A binder at this site must cover a patch of mixed chemistry, where nonpolar methionine, proline and leucine side chains lie among charged ones. Burying nonpolar surface generally pays, while burying a charge without a partner generally costs. The target is a DUF721 domain-containing protein from Sagittula, possibly a single domain of it, and the binder is a nanobody.

Target sequence: MDVSAATTMPDLRPSRLARQVRQDLWRALKSVKGFSPVVQIDFTAEGLTVTAGGRVEGRVPHGLESRIQEVLDDPARRLRWANCARRDR

Starting nanobody: QVQLVESGGGLVQPGGSLRLSCAASGFSLLLFYTYWVRQAPGKGPEWLSHMSPSGFTIKYTDSVKGRFTISRDNAKNTLYLQMNSLKPDDTAVYYCVAGDKPSGSLKYWGQGTQVTVSS

Modelled complex:
């Protein structure tokens, strides 16, 4: 990855979570030339670690990591992700 | 049902320490920004500290910086405020808040816990 940020999430279905996060990164960063989102999920004792970011064409724009972190930390998005990826459905 | 319940307040002498706890139920704290806010008698609310959902961004107001520490235990779904070097001016009701980023409007508040710093 040329740029990345990370967050934590509860214990959720990883493949569904990764799909949700990737889609929202793509939508939020569609103005970034050649941005190719990548999401990695790792298990922890308390839930999941989400590492999200991607590749960009040319130089990494100033502030791109912060923009990715803002997507990962947005409570409205996080609620939707958790609802979609919850294990009991 | 979303609920935040603060505890750990009390009477303490100047220079003393307290640790406040905020237990969340009905939702996971790590989905939200979390805050500590206090309100002294006859004054408006004062935002003291917040933590981003990732835990990587932590901010403090100048009056508590270096003395207070926000932390979160994700396994216990509990937010903490460690308060050291307490002063009489720290006397207030302390509230736990969860919600949107600081510029957002959605906030859930606890009932508060009283902290009194007096000789």
């Amino acid at each position: 990855m040329d740029v990345s940020a990370a967050t934590t999430m509860p214990d959720l279905r990883p493949s569904r979570l990764a799909r949700q996060v990737r889609q929202d990164l793509w939508r939020a960063l569609k103005s970034v030339k050649g941005f190719s989102p990548v999401v990695q999920i790792d298990f922890t004792a308390e839930g999941l670690t989400v590492t999200a970011g991607g590749r960009v064409e040319g130089r990494v724009p100033h502030g791109l990591e912060s923009r990715i972190q803002e997507v990962l930390d947005d409570p409205a998005r996080r609620l939707r992700w958790a609802n979609c990826a919850r294990r009991d459905r | 049902q979303v609920q935040l319940v603060e505890s750990g307040g009390g009477l303490v002498q100047p220079g003393g320490s307290l640790r406040l706890s905020c237990a969340a139920s009905g939702f996971s704290l790590l989905l939200f920004y979390t805050y500590w806010v206090r309100q002294a008698p006859g004054k408006g609310p004062e935002w003291l500290s917040h933590m981003s959902p990732s835990g990587f961004t932590i901010k403090y107001t100048d009056s508590v910086k270096g003395r207070f520490t926000i932390s979160r235990d994700n396994a216990k779904n509990t937010l903490y405020l460690q308060m050291n070097s307490l002063k009489p001016d720290d006397t207030a009701v302390y509230y736990c808040v969860a919600g949107d980023k600081p510029s957002g409007s959605l906030k859930y508040w606890g009932q508060g816990t009283q902290v009194t710093v007096s000789s």

Numbering runs sequentially along each chain, without an antibody scheme. All structures and effects on binding here come from computation, not experiment. Each mutant is made from, and compared with, the reference: the best design so far.

## Mutant 1: positions 53 and 54

The CDR2 pair p.Pro53Leu/p.Ser54Gln is computed to be strongly unfavorable. In the reference, Pro53 rests on target Asp73 and Arg78, while Ser54 touches target Thr7 and hydrogen-bonds to Asp73 through both backbone and side chain. The mutant has no reliable docked structure. Larger side chains may crowd this turn, though neither edit is tested alone.

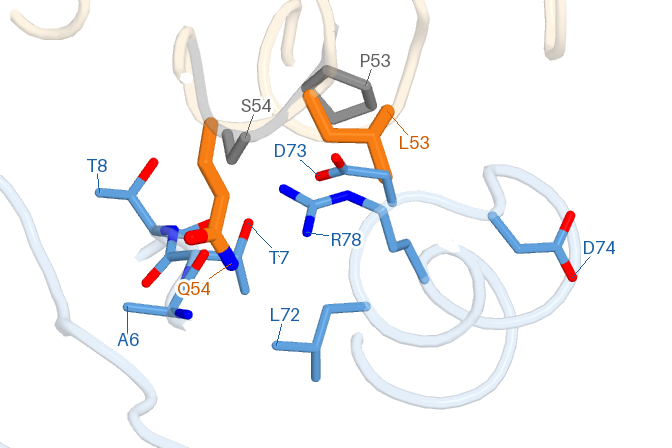
Edits p.Pro53Leu/p.Ser54Gln, overlaid on the reference pose near target Thr7, Asp73 and Arg78, with old side chains gray, new ones orange and target residues blue. Dashes in these pictures mark polar contacts in a single prediction; a bond that most other predictions lack is treated as absent in the text.

## Mutant 2: position 31

With p.Leu31Gly in CDR1, predicted binding is sharply reduced. Leu31 lies against target Met9, Pro10, Arg78 and Ala82, and its backbone hydrogen-bonds to Arg78. Glycine removes the side chain and loosens the backbone, which probably explains why no dependable pose emerges.

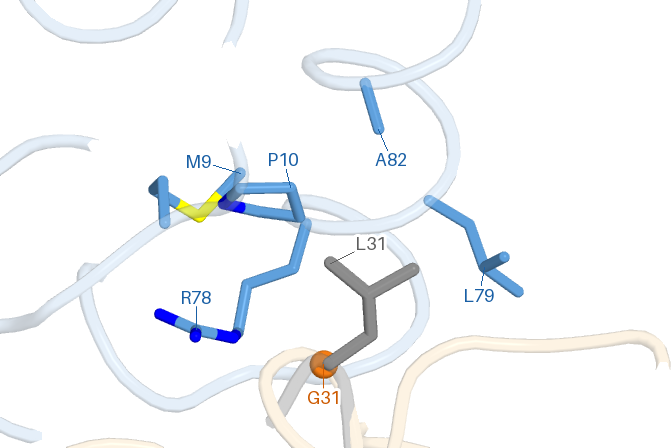
Edit p.Leu31Gly, overlaid on the reference pose beside target Met9, Pro10, Arg78 and Ala82.

## Mutant 3: positions 30 and 31

Computed binding goes far down with p.Leu30Ser/p.Leu31Ile, and the placement becomes uncertain. Like its neighbor, Leu30 covers target Met9 and Pro10 and makes a backbone hydrogen bond to Arg78. Serine gives up nonpolar surface, and isoleucine branches closer to the backbone than leucine does. Either could spoil the fit.

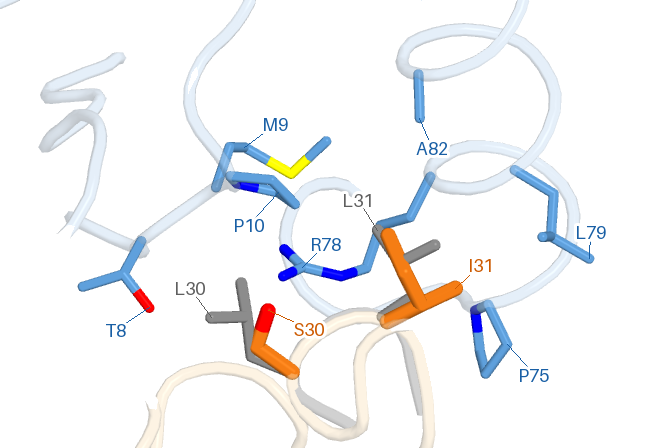
Edits p.Leu30Ser/p.Leu31Ile near target Met9, Pro10 and Arg78.

## Mutant 4: position 33

The CDR1 edit p.Tyr33Leu is predicted to be very harmful. Tyr33 leans on target Pro75, whereas the leucine version cannot be docked convincingly. Aromatic faces pair well with proline rings, so nonpolar character alone may not suffice here.

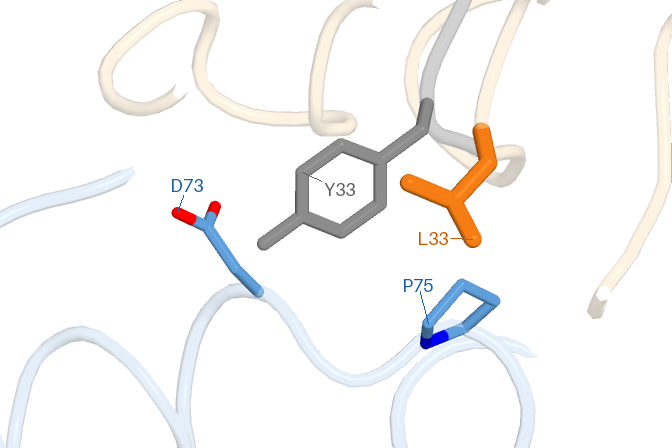
Edit p.Tyr33Leu beside target Asp73 and Pro75.

## Mutant 5: positions 56 and 106

Predicted binding is improved by p.Phe56Ser/p.Leu106Asn. In CDR2, Phe56 contacts target Ala6, while Ser56 only grazes target Gln69 and Asp73. Position 106, in CDR3, has no lasting target contact either way. The binder's own framework Asp73 also stops sitting close to target Glu46, which may ease charge repulsion. Neither edit can take sole credit, and both enter the reference.

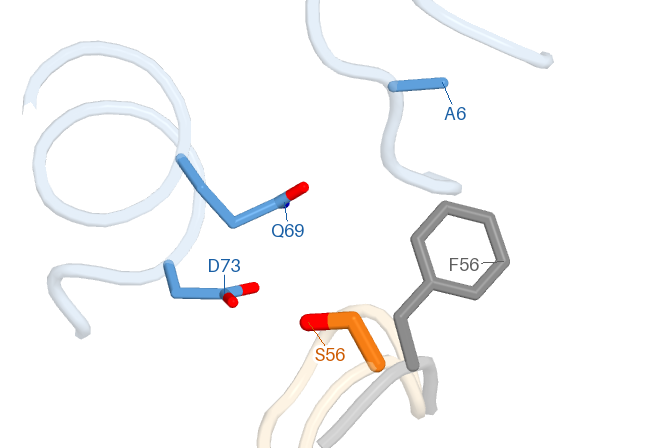
Edit p.Phe56Ser with target Ala6, Gln69 and Asp73.

## Mutant 6: position 31

For p.Leu31Trp, computed binding drops steeply and no trustworthy complex forms. In the current reference, Leu31 nestles among target Met9, Pro10, Arg78, Leu79 and Ala82. A rigid indole is probably too large for this space, just as glycine seems too small.

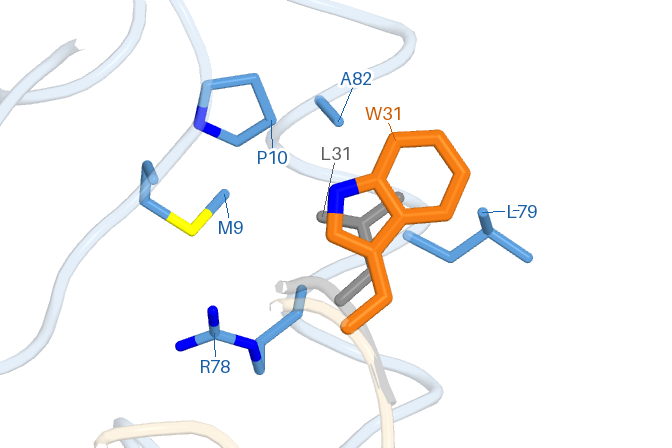
Edit p.Leu31Trp among target Met9, Pro10, Arg78, Leu79 and Ala82.

## Mutant 7: positions 31 and 33

The combination p.Leu31Met/p.Tyr33Trp is computed to be favorable. Met31 keeps leucine's partners except target Ala82. Trp33 retains target Pro75, adds packing on target Asp73 and hydrogen-bonds to that residue's backbone. Binder Phe32 now reaches target Leu79 too. A flexible methionine and a broader ring with an NH donor plausibly suit this surface, though their shares are unknown. Both are carried forward.

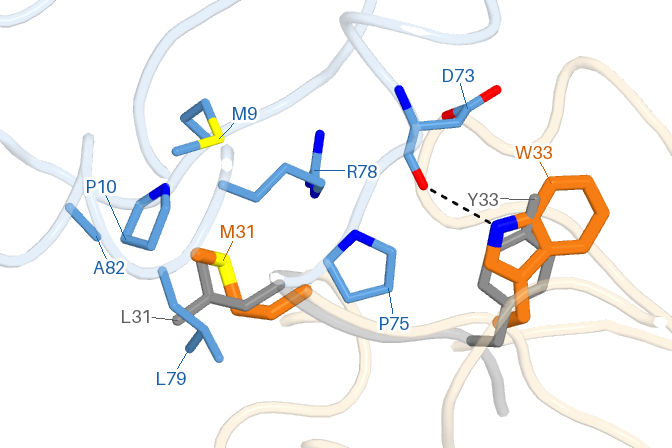
Edits p.Leu31Met/p.Tyr33Trp with target Met9, Pro10, Asp73, Pro75 and Leu79.

## Mutant 8: positions 32 and 100

Together, p.Phe32Ala/p.Asp100Asn reduce predicted binding greatly, leaving the pose unresolved. Phe32 in CDR1 covers target Pro75 and Leu79, while Asp100 in CDR3 only brushes Pro75. Losing the ring is a natural explanation, but neutralizing the aspartate may matter as well.

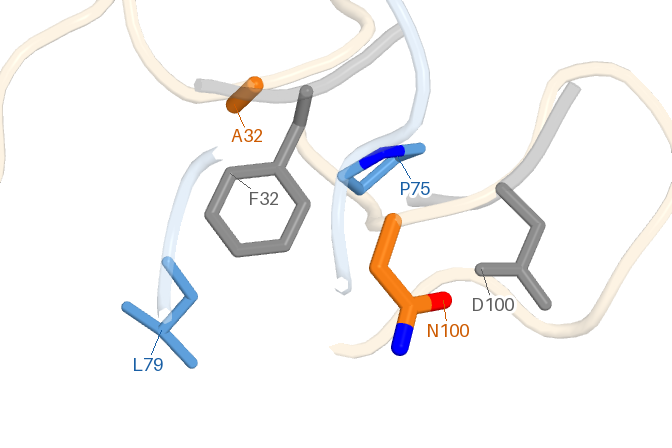
Edits p.Phe32Ala/p.Asp100Asn near target Pro75 and Leu79.

## Mutant 9: positions 30 and 52

The pair p.Leu30Met/p.Ser52Tyr is predicted to be harmful. Met30 preserves leucine's contacts with target Thr8, Met9, Pro10 and Arg78. In CDR2, Tyr52 presses on target Asp73, which Ser52 scarcely reaches, but binder Ser54 loses its side-chain hydrogen bonds to target Gln69 and Asp73. The added packing may come at the expense of better polar contacts.

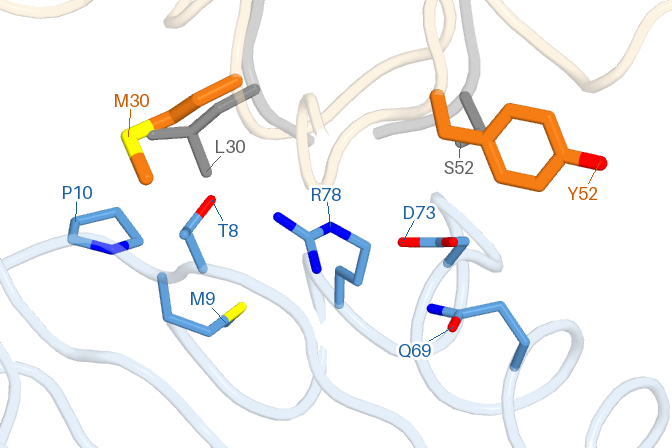
Edits p.Leu30Met/p.Ser52Tyr with target Met9, Pro10, Gln69 and Asp73.

## Mutant 10: positions 52 and 100

Computed binding falls a long way with p.Ser52Gly/p.Asp100Glu, and the docking becomes unreliable. Ser52 and Asp100 only skim target Asp73 and Pro75, respectively, so contacts do not explain the loss. One or both may support loop shape.

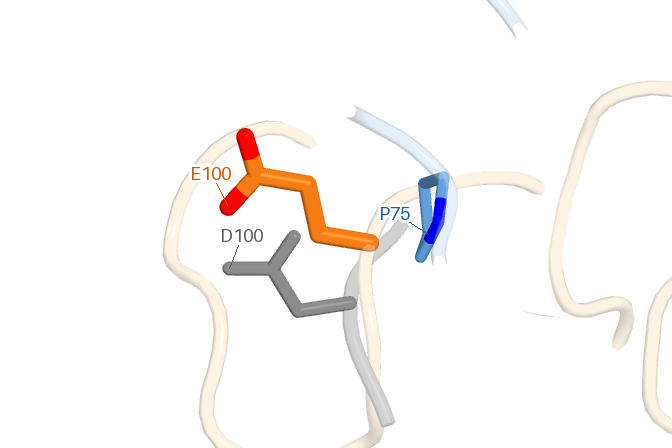
Edit p.Asp100Glu beside target Pro75.

## Mutant 11: positions 31 and 53

The edits p.Met31Tyr/p.Pro53Glu are computed to be highly unfavorable, with no credible pose. Tyrosine brings a rigid ring to where Met31 fits among target Met9, Pro10, Arg78 and Leu79. Glutamate replaces a proline lying on target Asp73 and Arg78. Crowding or acid-to-acid repulsion could be responsible.

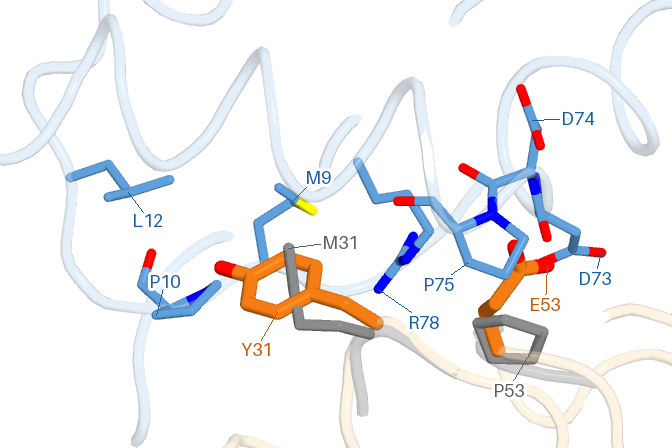
Edits p.Met31Tyr/p.Pro53Glu, overlaid on the reference pose near target Met9, Pro10, Asp73 and Arg78.

## Mutant 12: position 53

Predicted binding is reduced by p.Pro53Ala. Alanine still meets target Asp73 and Arg78, yet binder Leu30 loses its contact with target Met9. Proline's ring may therefore help position the binder, beyond supplying local packing.

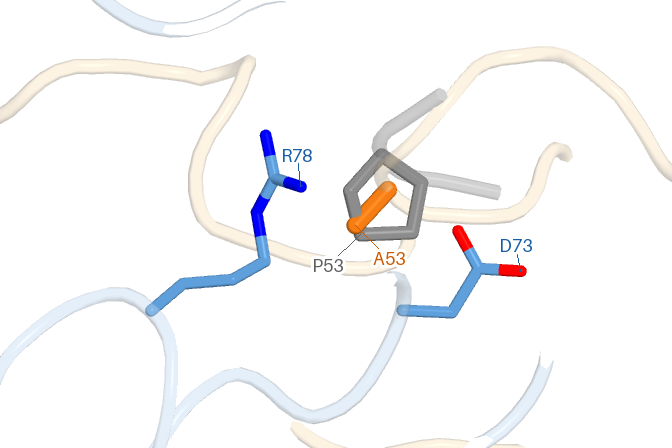
Edit p.Pro53Ala against target Asp73 and Arg78.

## Mutant 13: position 100

On its own, p.Asp100Arg is predicted to be severely harmful, and the binder has no well-defined placement. Asp100's faint contact with target Pro75 cannot account for this. Reversed charge or extra bulk may disturb CDR3, so this position could also contribute to the losses in mutants 8 and 10.

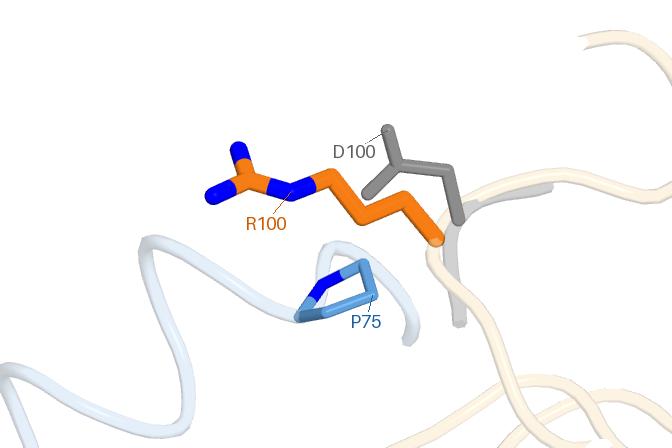
Edit p.Asp100Arg near target Pro75.

## Mutant 14: positions 30 and 31

With p.Leu30Ile/p.Met31Leu, computed binding goes down markedly. Ile30 keeps the old contacts. Leu31 trades target Leu79 for Ala82 and makes a backbone hydrogen bond to Arg78, while binder Phe32 also loses Leu79. Uncovering Leu79 may be costly, but these modest shifts do not fully explain so large a drop, especially as earlier references carry Leu31.

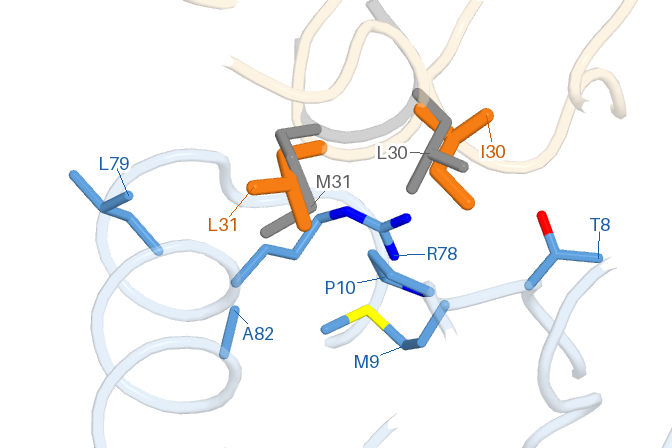
Edits p.Leu30Ile/p.Met31Leu with target Met9, Pro10, Arg78, Leu79 and Ala82.

## Mutant 15: positions 31 and 100

A large reduction in predicted binding follows p.Met31Trp/p.Asp100Phe, and the pose is again uncertain. Tryptophan replaces the methionine fitted against target Met9, Pro10, Arg78 and Leu79, echoing mutant 6. Phenylalanine removes the acid beside target Pro75 and may add to the damage.

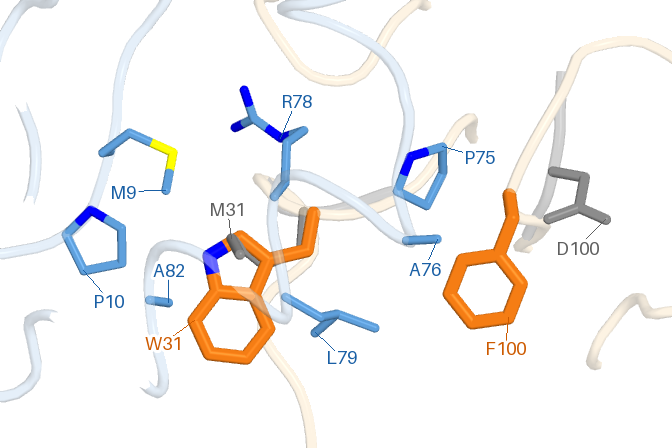
Edits p.Met31Trp/p.Asp100Phe, overlaid on the reference pose near target Met9, Pro10, Pro75 and Leu79.

## Mutant 16: position 28

The CDR1 edit p.Ser28Leu is predicted to be helpful. Ser28 has no persistent target contact, whereas Leu28 settles on target Pro10, which binder Leu30 now releases. The gain probably comes from better nonpolar cover of that proline. This mutant becomes the reference.

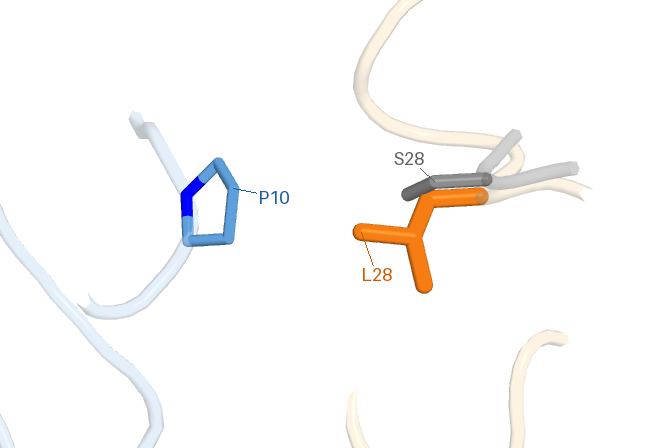
Edit p.Ser28Leu beside target Pro10.

## What this target wants

The best design overall is mutant 16, carrying p.Ser28Leu/p.Leu31Met/p.Tyr33Trp/p.Phe56Ser/p.Leu106Asn. Its predicted binding is far better than the start's, and its interface is modelled with confidence.

Final nanobody: QVQLVESGGGLVQPGGSLRLSCAASGFLLLMFWTYWVRQAPGKGPEWLSHMSPSGSTIKYTDSVKGRFTISRDNAKNTLYLQMNSLKPDDTAVYYCVAGDKPSGSNKYWGQGTQVTVSS

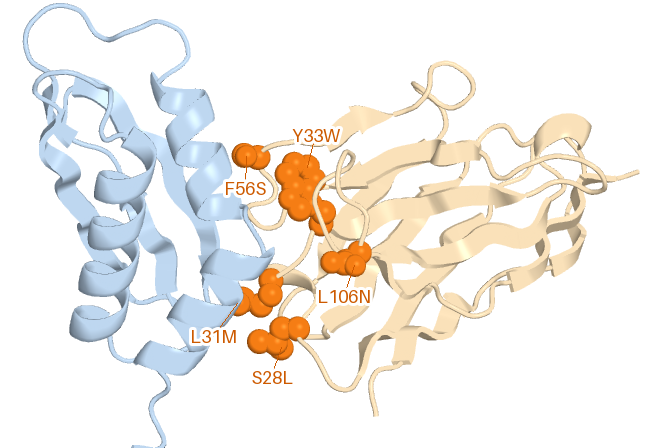
The whole final complex, with the target pale blue, the binder pale orange and side chains that differ from the start as orange spheres.

The predictions favor a nonpolar CDR1. Binder Leu28 covers target Pro10, Leu30 covers Met9, and Met31 reaches both of these along with Arg78 and Leu79. The backbone at 30 and 31 hydrogen-bonds to Arg78. Position 31 appears to need a medium-sized, flexible, nonpolar side chain. Aromatics are favored at 32 and 33, over target Pro75, with Trp33 also bonding to the target's Asp73 backbone.

In CDR2, the predictions favor proline at 53 and small polar residues around it, with Ser54 hydrogen-bonding to target Gln69 and Asp73. Ser56 and Asn106 are supported only as a pair.

The computed results argue against glycine or rings at 31, smaller nonaromatic residues at 32 or 33, and added bulk at 52 to 54, although several of these warnings rest on paired edits. They also favor keeping binder Asp100: despite its slight contact with the target, every mutant that replaces it is predicted to bind far worse.